The starting design is a 92-residue minibinder aimed at the addiction module toxin RelE from Candidatus Staskawiczbacteria.

Target sequence: MKILFNKRFDKTFKKMPLKLRIKFYQQIELFQENPTNQQLNNHALSGQYFGYRSIDVSGDVRAIFKETDINTVRFMDIGTHSQLYG

Starting design: SLVERAEERLLEMMEEELPGDRILSVNIEVDVDEDDDLVLVEVTAYVDVEVLDDDGNVLREERKRILVGLYVDLSSGESEFYMFIDDDDDDQ

Predicted starting complex, target first:
């Protein structure tokens, strides 16, 4: 599984608290092992994020990604529910 | 040190994962963050390589990004490595 990061994701991620950044890396490890792991809550989005998917990071923090090629995904943004959808 | 461990792992990843193309430069960024007993070390290599044609002319340069992360919980002594390999692609 190849995982890529959008520049916007990188900028937002670097500003997040240490515990959230560590938790994201833990979730990515699960994602690389099995993207359907129930702890990820991996699901398709609708509305303004049609064509994108979400995984849970911690609490109400989500990471938004899209599938770009076979076995390749690109993370686009990360934030709380209100930061992403509000 | 934690930084040295992460850097050593990064260098191993570079040797294992980069193509055999001509390496032009390596730029390594180190980012260390601490809060209470948690430490996160991120070491990122931006590696520029040349892509050559059959005559040895440079067609283009490519940049690759290799990231190695190490976190440590000093209170428990737990630690884990994270490793990614990524193209430095800003396409949307």
């Amino acid at each position: 599984m190849k995982i890529l990061f959008n520049k916007r994701f990188d900028k937002t991620f670097k500003k997040m608290p240490l515990k959230l950044r560590i938790k994201f890396y833990q979730q990515i490890e699960l994602f690389q092992e099995n993207p359907t792991n129930q702890q990820l809550n991996n699901h398709a989005l609708s509305g303004q994020y049609f064509g994108y998917r979400s995984i849970d990071v911690s609490g109400d923090v989500r990471a938004i990604f899209k599938e770009t090629d076979i076995n390749t995904v690109r993370f686009m943004d990360i934030g709380t529910h209100s930061q992403l959808y509000g | 040190s934690l930084v040295e461990r992460a850097e050593e792992r990064l260098l191993e990843m570079m040797e294992e994962e980069l193509p055999g193309d001509r390496i032009l430069s390596v730029n390594i960024e180190v980012d260390v963050d601490e809060d209470d007993d948690l430490v996160l070390v991120e070491v990122t290599a931006y590696v520029d390589v040349e892509v050559l044609d059959d005559d040895g002319n440079v067609l283009r340069e490519e940049r690759k990004r290799i990231l190695v992360g190490l976190y440590v919980d000093l209170s428990s002594g737990e630690s884990e490595f994270y490793m990614f390999i990524d193209d430095d692609d800003d396409d949307q």

The binder lays its β-sheet against a target helix. Its L38 and L40 cover the target's L18, its Y71 meets I22, and its Y82 and F84 lean on Y25. Binder D33 and E42 form salt bridges with the target's R21, and E42 also hydrogen-bonds to Y25. Further salt bridges join binder R65 to target D10 and binder D87 to target K2, and an acidic tail trails past the target's K7.

Nothing here is measured in a lab: all structures are computed, and each effect is judged from the predicted interface. Every change is made in the binder, on the best design so far.

## Candidate 1: D91N

The predicted verdict on D91N is inconsequential. In the binder's tail, the aspartate only grazes the target's N6 and R74, while the neutral asparagine rests against K7. Binder F84 also picks up the target's I3, but these contacts bring no clear benefit, and the starting design stays.

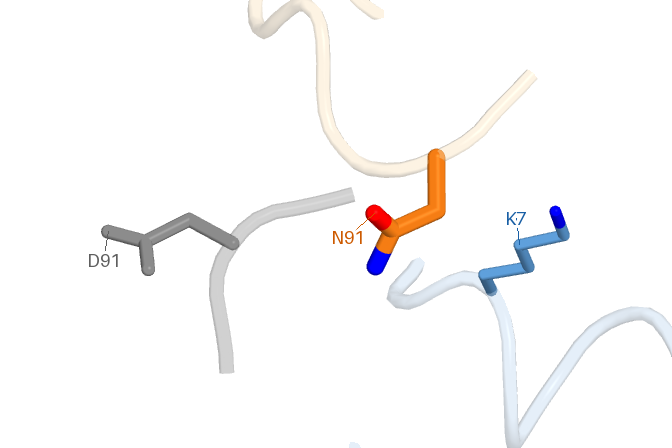
D91N beside target K7, with the old binder laid onto the new pose, the old side chain gray, the new one orange and target residues blue. Only one of the repeated predictions is pictured each time, with dashes for its possible hydrogen bonds; the text follows the consensus of the predictions, so the two can differ.

## Candidate 2: E42Y/E80Q/D90K

E42Y/E80Q/D90K decreases the binder's predicted affinity and is dropped. The new pose is too uncertain to read. Tyrosine cannot keep E42's salt bridge to the target's R21, and K90 puts a positive charge where D90 lay against the target's K7. Either might outweigh removing E80's charge near the target's acidic E29.

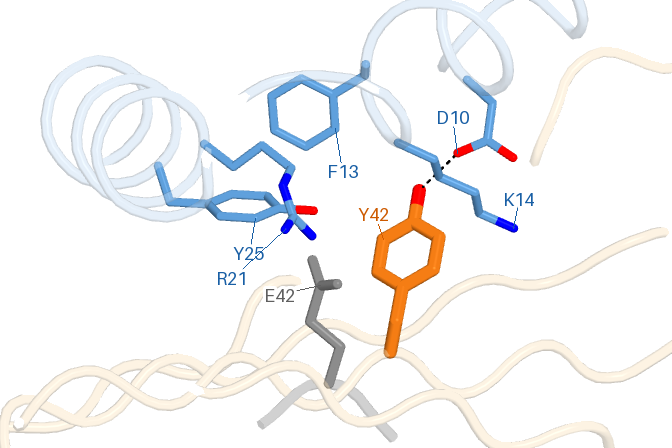
E42Y with target D10, F13, K14, R21 and Y25.

## Candidate 3: D89E

With D89E in place, the binder is predicted to match the best design so far. Both acids merely brush the target's R74, so the extra length seems to buy nothing. Binder Y82 loses touch with the target's Q26, and the change is not kept.

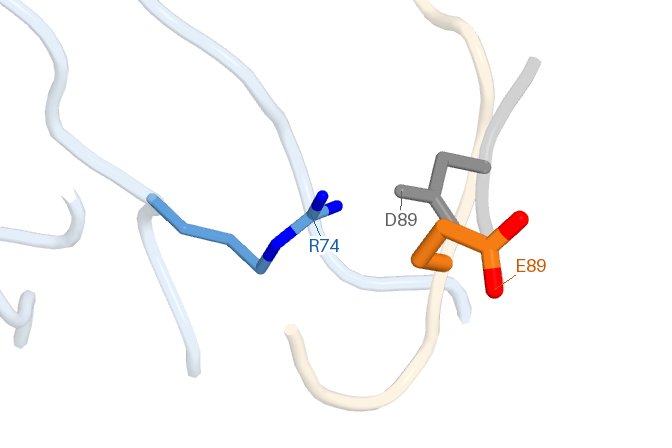
D89E near target R74.

## Candidate 4: E61T/Y71F/D86Y

As modelled, E61T/Y71F/D86Y is a non-event for binding. Binder position 61 makes no lasting contact either way. F71 meets the target's I22 as tyrosine did, suggesting that this contact needs no hydroxyl. On the binder's fourth strand, Y86 rests on the target's F5 where D86 rested on L4. None of these is carried forward.

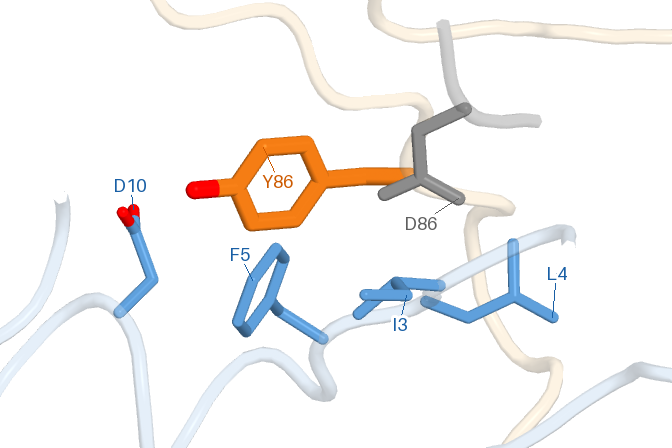
D86Y with target I3, L4, F5 and D10.

## Candidate 5: D35I/E42F/Q92N

With D35I/E42F/Q92N, the binder is expected to bind less avidly, and the set is discarded. Its placement is unreliable, leaving the new contacts unknown. Binder D35 and Q92 had only faint contacts, with the target's L18 and K66 respectively. That makes the loss of E42's polar bonds the likeliest cause, though it is not tested alone.

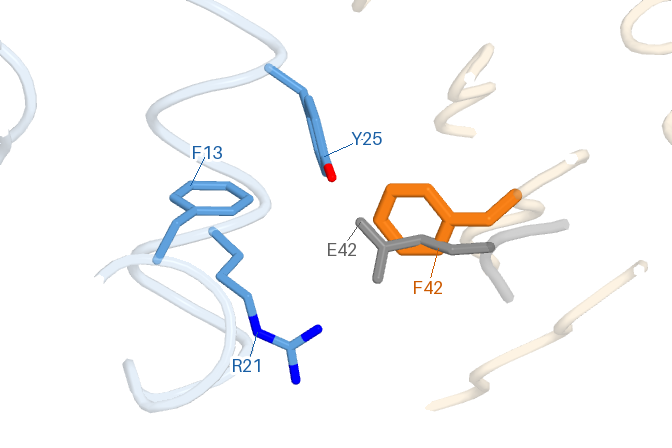
E42F with target F13, R21 and Y25.

## Candidate 6: L67V

L67V comes out as inconsequential in the prediction. On the binder's third strand, leucine just reaches the target's Y25 and the shorter valine falls short. Binder Y71 gains the target's Q26, while binder F84 and D86 slip off I28 and L4. Leucine stays.

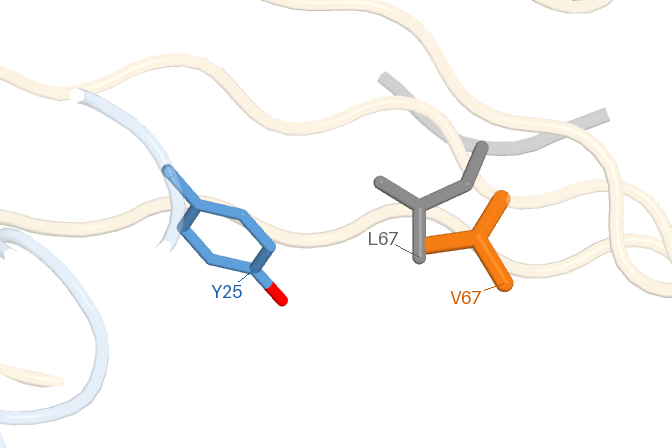
L67V near target Y25.

## Candidate 7: D31G/E80H/D90Q

D31G/E80H/D90Q does not appreciably alter predicted affinity, and it is set aside. Binder D31 had no stable partner, E80 lay near the target's like-charged E29, and D90 lay against its K7. The new pose is doubtful, so it cannot show whether removing the repulsion helps.

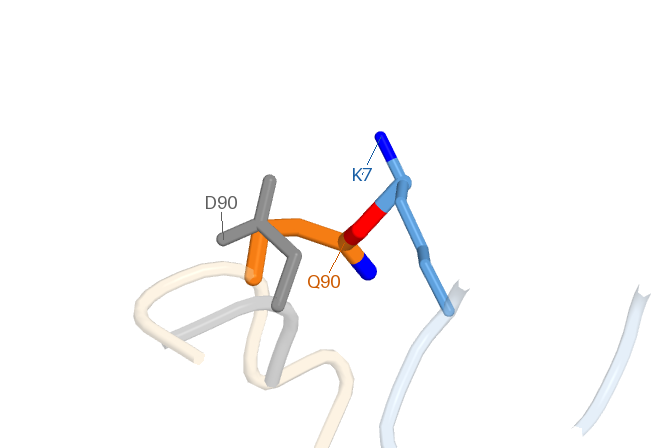
D90Q near target K7.

## Candidate 8: D90V

With D90V, the modelled binder performs on a par with the best design so far. Valine gives up the negative charge and only skims the target's K7, which suggests that this tail contact contributes little. The aspartate is retained.

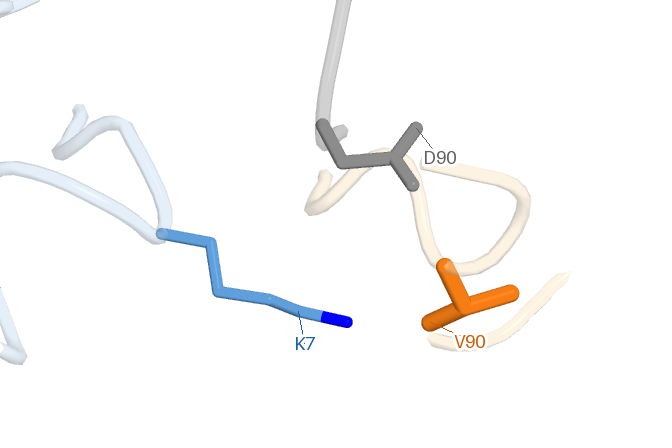
D90V near target K7, with the old binder laid onto the new pose.

## Candidate 9: D91T

The prediction makes D91T a non-event for binding. Threonine loses the aspartate's faint contacts with the target's N6 and R74, and binder D86 leaves the target's L4. The tail again appears tolerant, and the starting design still stands.

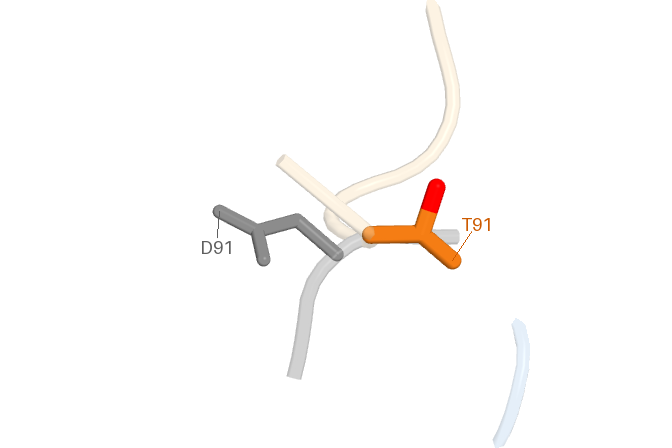
D91T, with the old binder laid onto the new pose and no target residue close enough to draw.

## Candidate 10: D35E

With D35E, the binder may well bind more avidly, according to the prediction. On the binder's first strand, glutamate grazes the target's L18 much as aspartate did. Elsewhere, binder L67 settles onto the target's Y25 and binder Y82 leaves Q26. These small shifts do not clearly explain the gain. This becomes the best design so far.

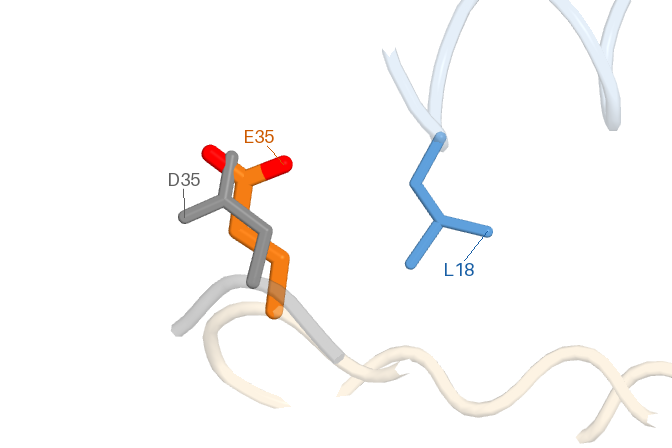
D35E beside target L18.

## Candidate 11: G20N

The computed verdict on G20N is neutral. This binder loop position makes no sustained contact as either residue. A salt bridge appears between binder D87 and the target's R74 without any evident benefit, so glycine stays.

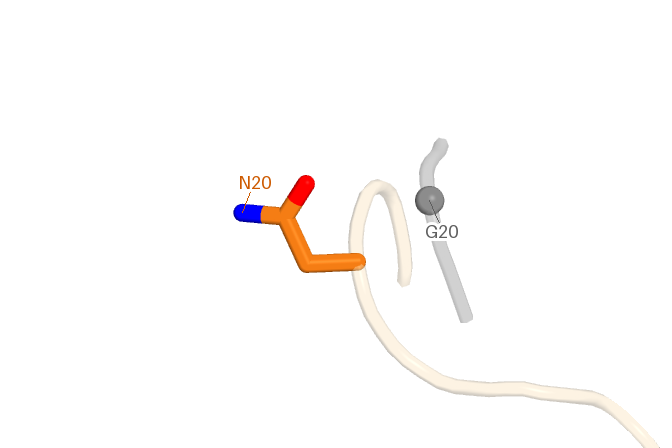
G20N, with no target residue close enough to draw.

## Candidate 12: F84I/I85Y/D86G

F84I/I85Y/D86G increases predicted affinity, and all three changes are carried forward. On the binder's fourth strand, F84 touched the target's F5 and Y25, whereas I84 also reaches I3 and I28, filling a hydrophobic patch. Binder I85 only brushed the target's first strand, but Y85 lies against K2 and forms a backbone-to-backbone hydrogen bond with I3.

Binder G86 gives up the aspartate's contact with the target's L4 and its hydrogen bond to the F5 backbone. Binder M83 gains a backbone hydrogen bond to the target's Q32, and Y82 regains Q26, although binder K64 now approaches the like-charged K2.

Smaller side chains at 84 and 86 may let the two strands pair, but no single change can claim the credit.

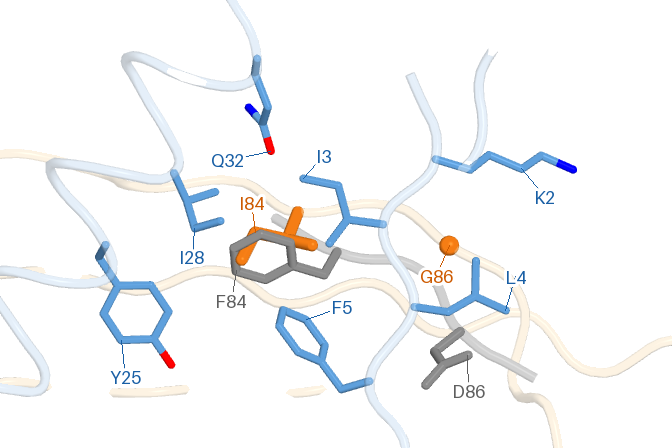
F84I and D86G with target K2, I3, L4, F5, Y25, I28 and Q32.

## Candidate 13: E42L/Y71F/D91R

With E42L/Y71F/D91R in place, the binder is predicted to underperform the best design so far, which stays. Binder L42 still touches the target's Y25 but can neither hydrogen-bond to it nor pair with R21. Binder L40 and L67 also lose R21 and Y25 respectively, while F71 keeps the target's I22.

Binder D91, which in the current design forms a salt bridge with the target's R74, becomes a like charge beside it, despite a new backbone hydrogen bond. Either lost salt bridge could matter, though every candidate replacing E42 has fared worse.

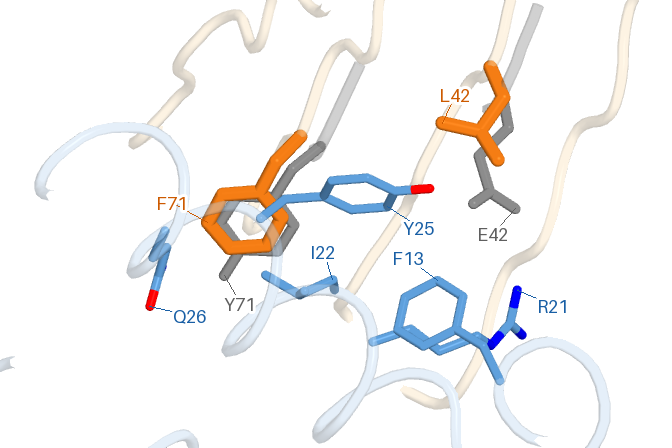
E42L and Y71F with target F13, R21, I22, Y25 and Q26.

## Candidate 14: E7V/I84F/G86S

As modelled, E7V/I84F/G86S is a loss for binding and is not kept. Position 7, on the binder's helix, stays out of the interface. Where I84 nestled among the target's I3, F5, Y25 and I28, phenylalanine only grazes I3. Binder S86 skims the target's L4 instead of K2 and I3, and binder M83 loses its bond to Q32.

Binder Y85 is still present, so the earlier gain probably depends on I84, G86 or both.

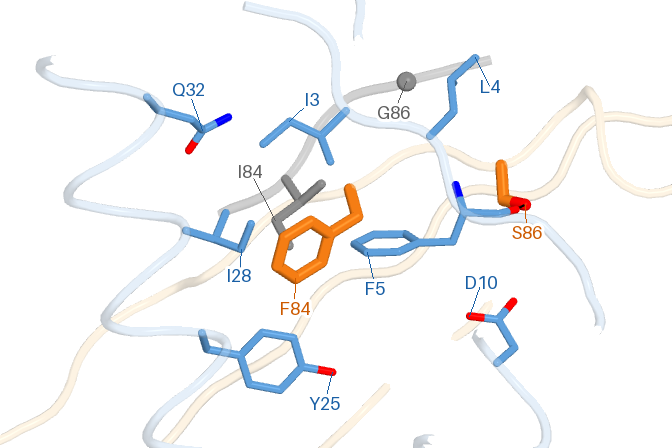
I84F and G86S with target I3, L4, F5, D10, Y25, I28 and Q32.

## Candidate 15: Y71V

With Y71V, the binder is expected to hold the target more tightly, and the change is kept. Valine preserves the contact with the target's I22, and binder D36 gains a salt bridge to K19. Tyrosine and phenylalanine both reached I22 too, so the advantage may lie in a compact, β-branched residue that suits a strand and lets the helix sit closer.

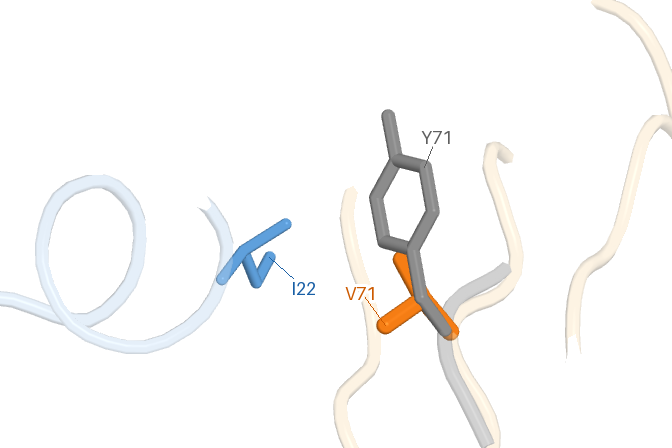
Y71V against target I22.

## Candidate 16: G69A

The predicted verdict on G69A is beneficial. Glycine on the binder's third strand offered the target no lasting contact, whereas alanine's methyl group meets the ring of the target's Y25. It probably fills a small gap and may also steady the strand. Alanine is carried forward.

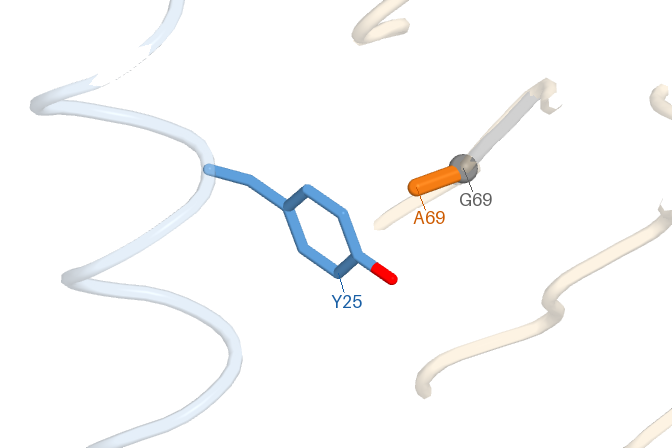
G69A against target Y25.

## Candidate 17: E17K/D88Y/D91N

E17K/D88Y/D91N raises the computed affinity, and the set is adopted. Binder positions 17 and 88 have no regular target contact before or after. N91 brushes the target's N6 and K7 as well as the R74 that D91 grazed, but D91N alone made no difference in the starting design. The contacts do not explain this gain, though the changes do make a very acidic binder less negative.

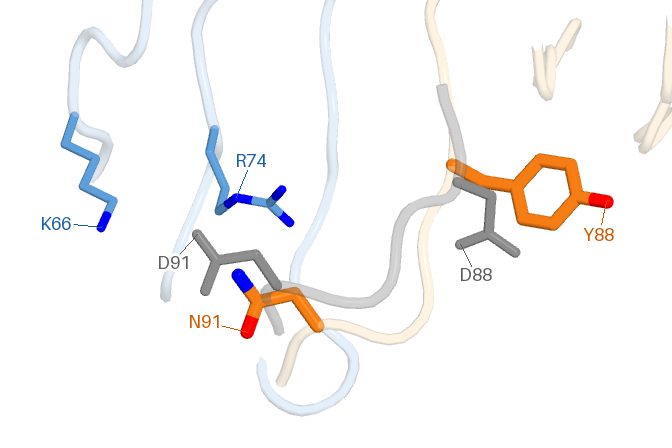
D91N and D88Y with target K66 and R74.

## What the target wants

The best design overall is candidate 17, carrying E17K/D35E/G69A/Y71V/F84I/I85Y/D86G/D88Y/D91N. It ranks far above the start, with a confidently predicted interface.

Final design: SLVERAEERLLEMMEEKLPGDRILSVNIEVDVDEEDDLVLVEVTAYVDVEVLDDDGNVLREERKRILVALVVDLSSGESEFYMIYGDYDDNQ

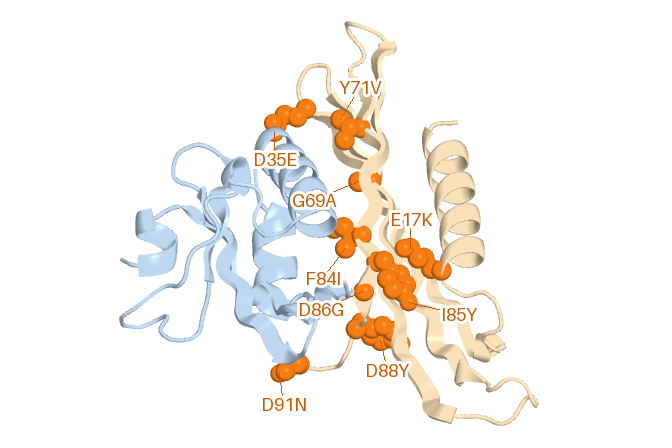
The whole final complex, with the target pale blue, the binder pale orange and side chains that differ from the start as orange spheres.

The predictions favor a close-fitting hydrophobic sheet over the target's L18, I22 and Y25. Binder L38, L40, L67 and Y82 supply the bulk, with a small alanine at 69 and a compact valine at 71. They also favor the I84/Y85/G86 combination, which sets isoleucine among the target's I3, F5, Y25 and I28 and bonds the binder's backbone to I3.

Around this core, the favored design offers acids to the target's positive charges: D33 and E42 to R21, D87 to K2, and D89 to R74. Binder R65 pairs with the target's D10, and glutamate is preferred to aspartate at binder position 35, beside the target's L18.

The predictions argue against hydrophobic or aromatic replacements for binder E42, and against restoring phenylalanine at 84 alongside serine at 86, although these were only tested with other changes. They prefer valine to a bulky tyrosine at 71, and offer little reward for single changes at positions 89 to 91 of the binder's tail.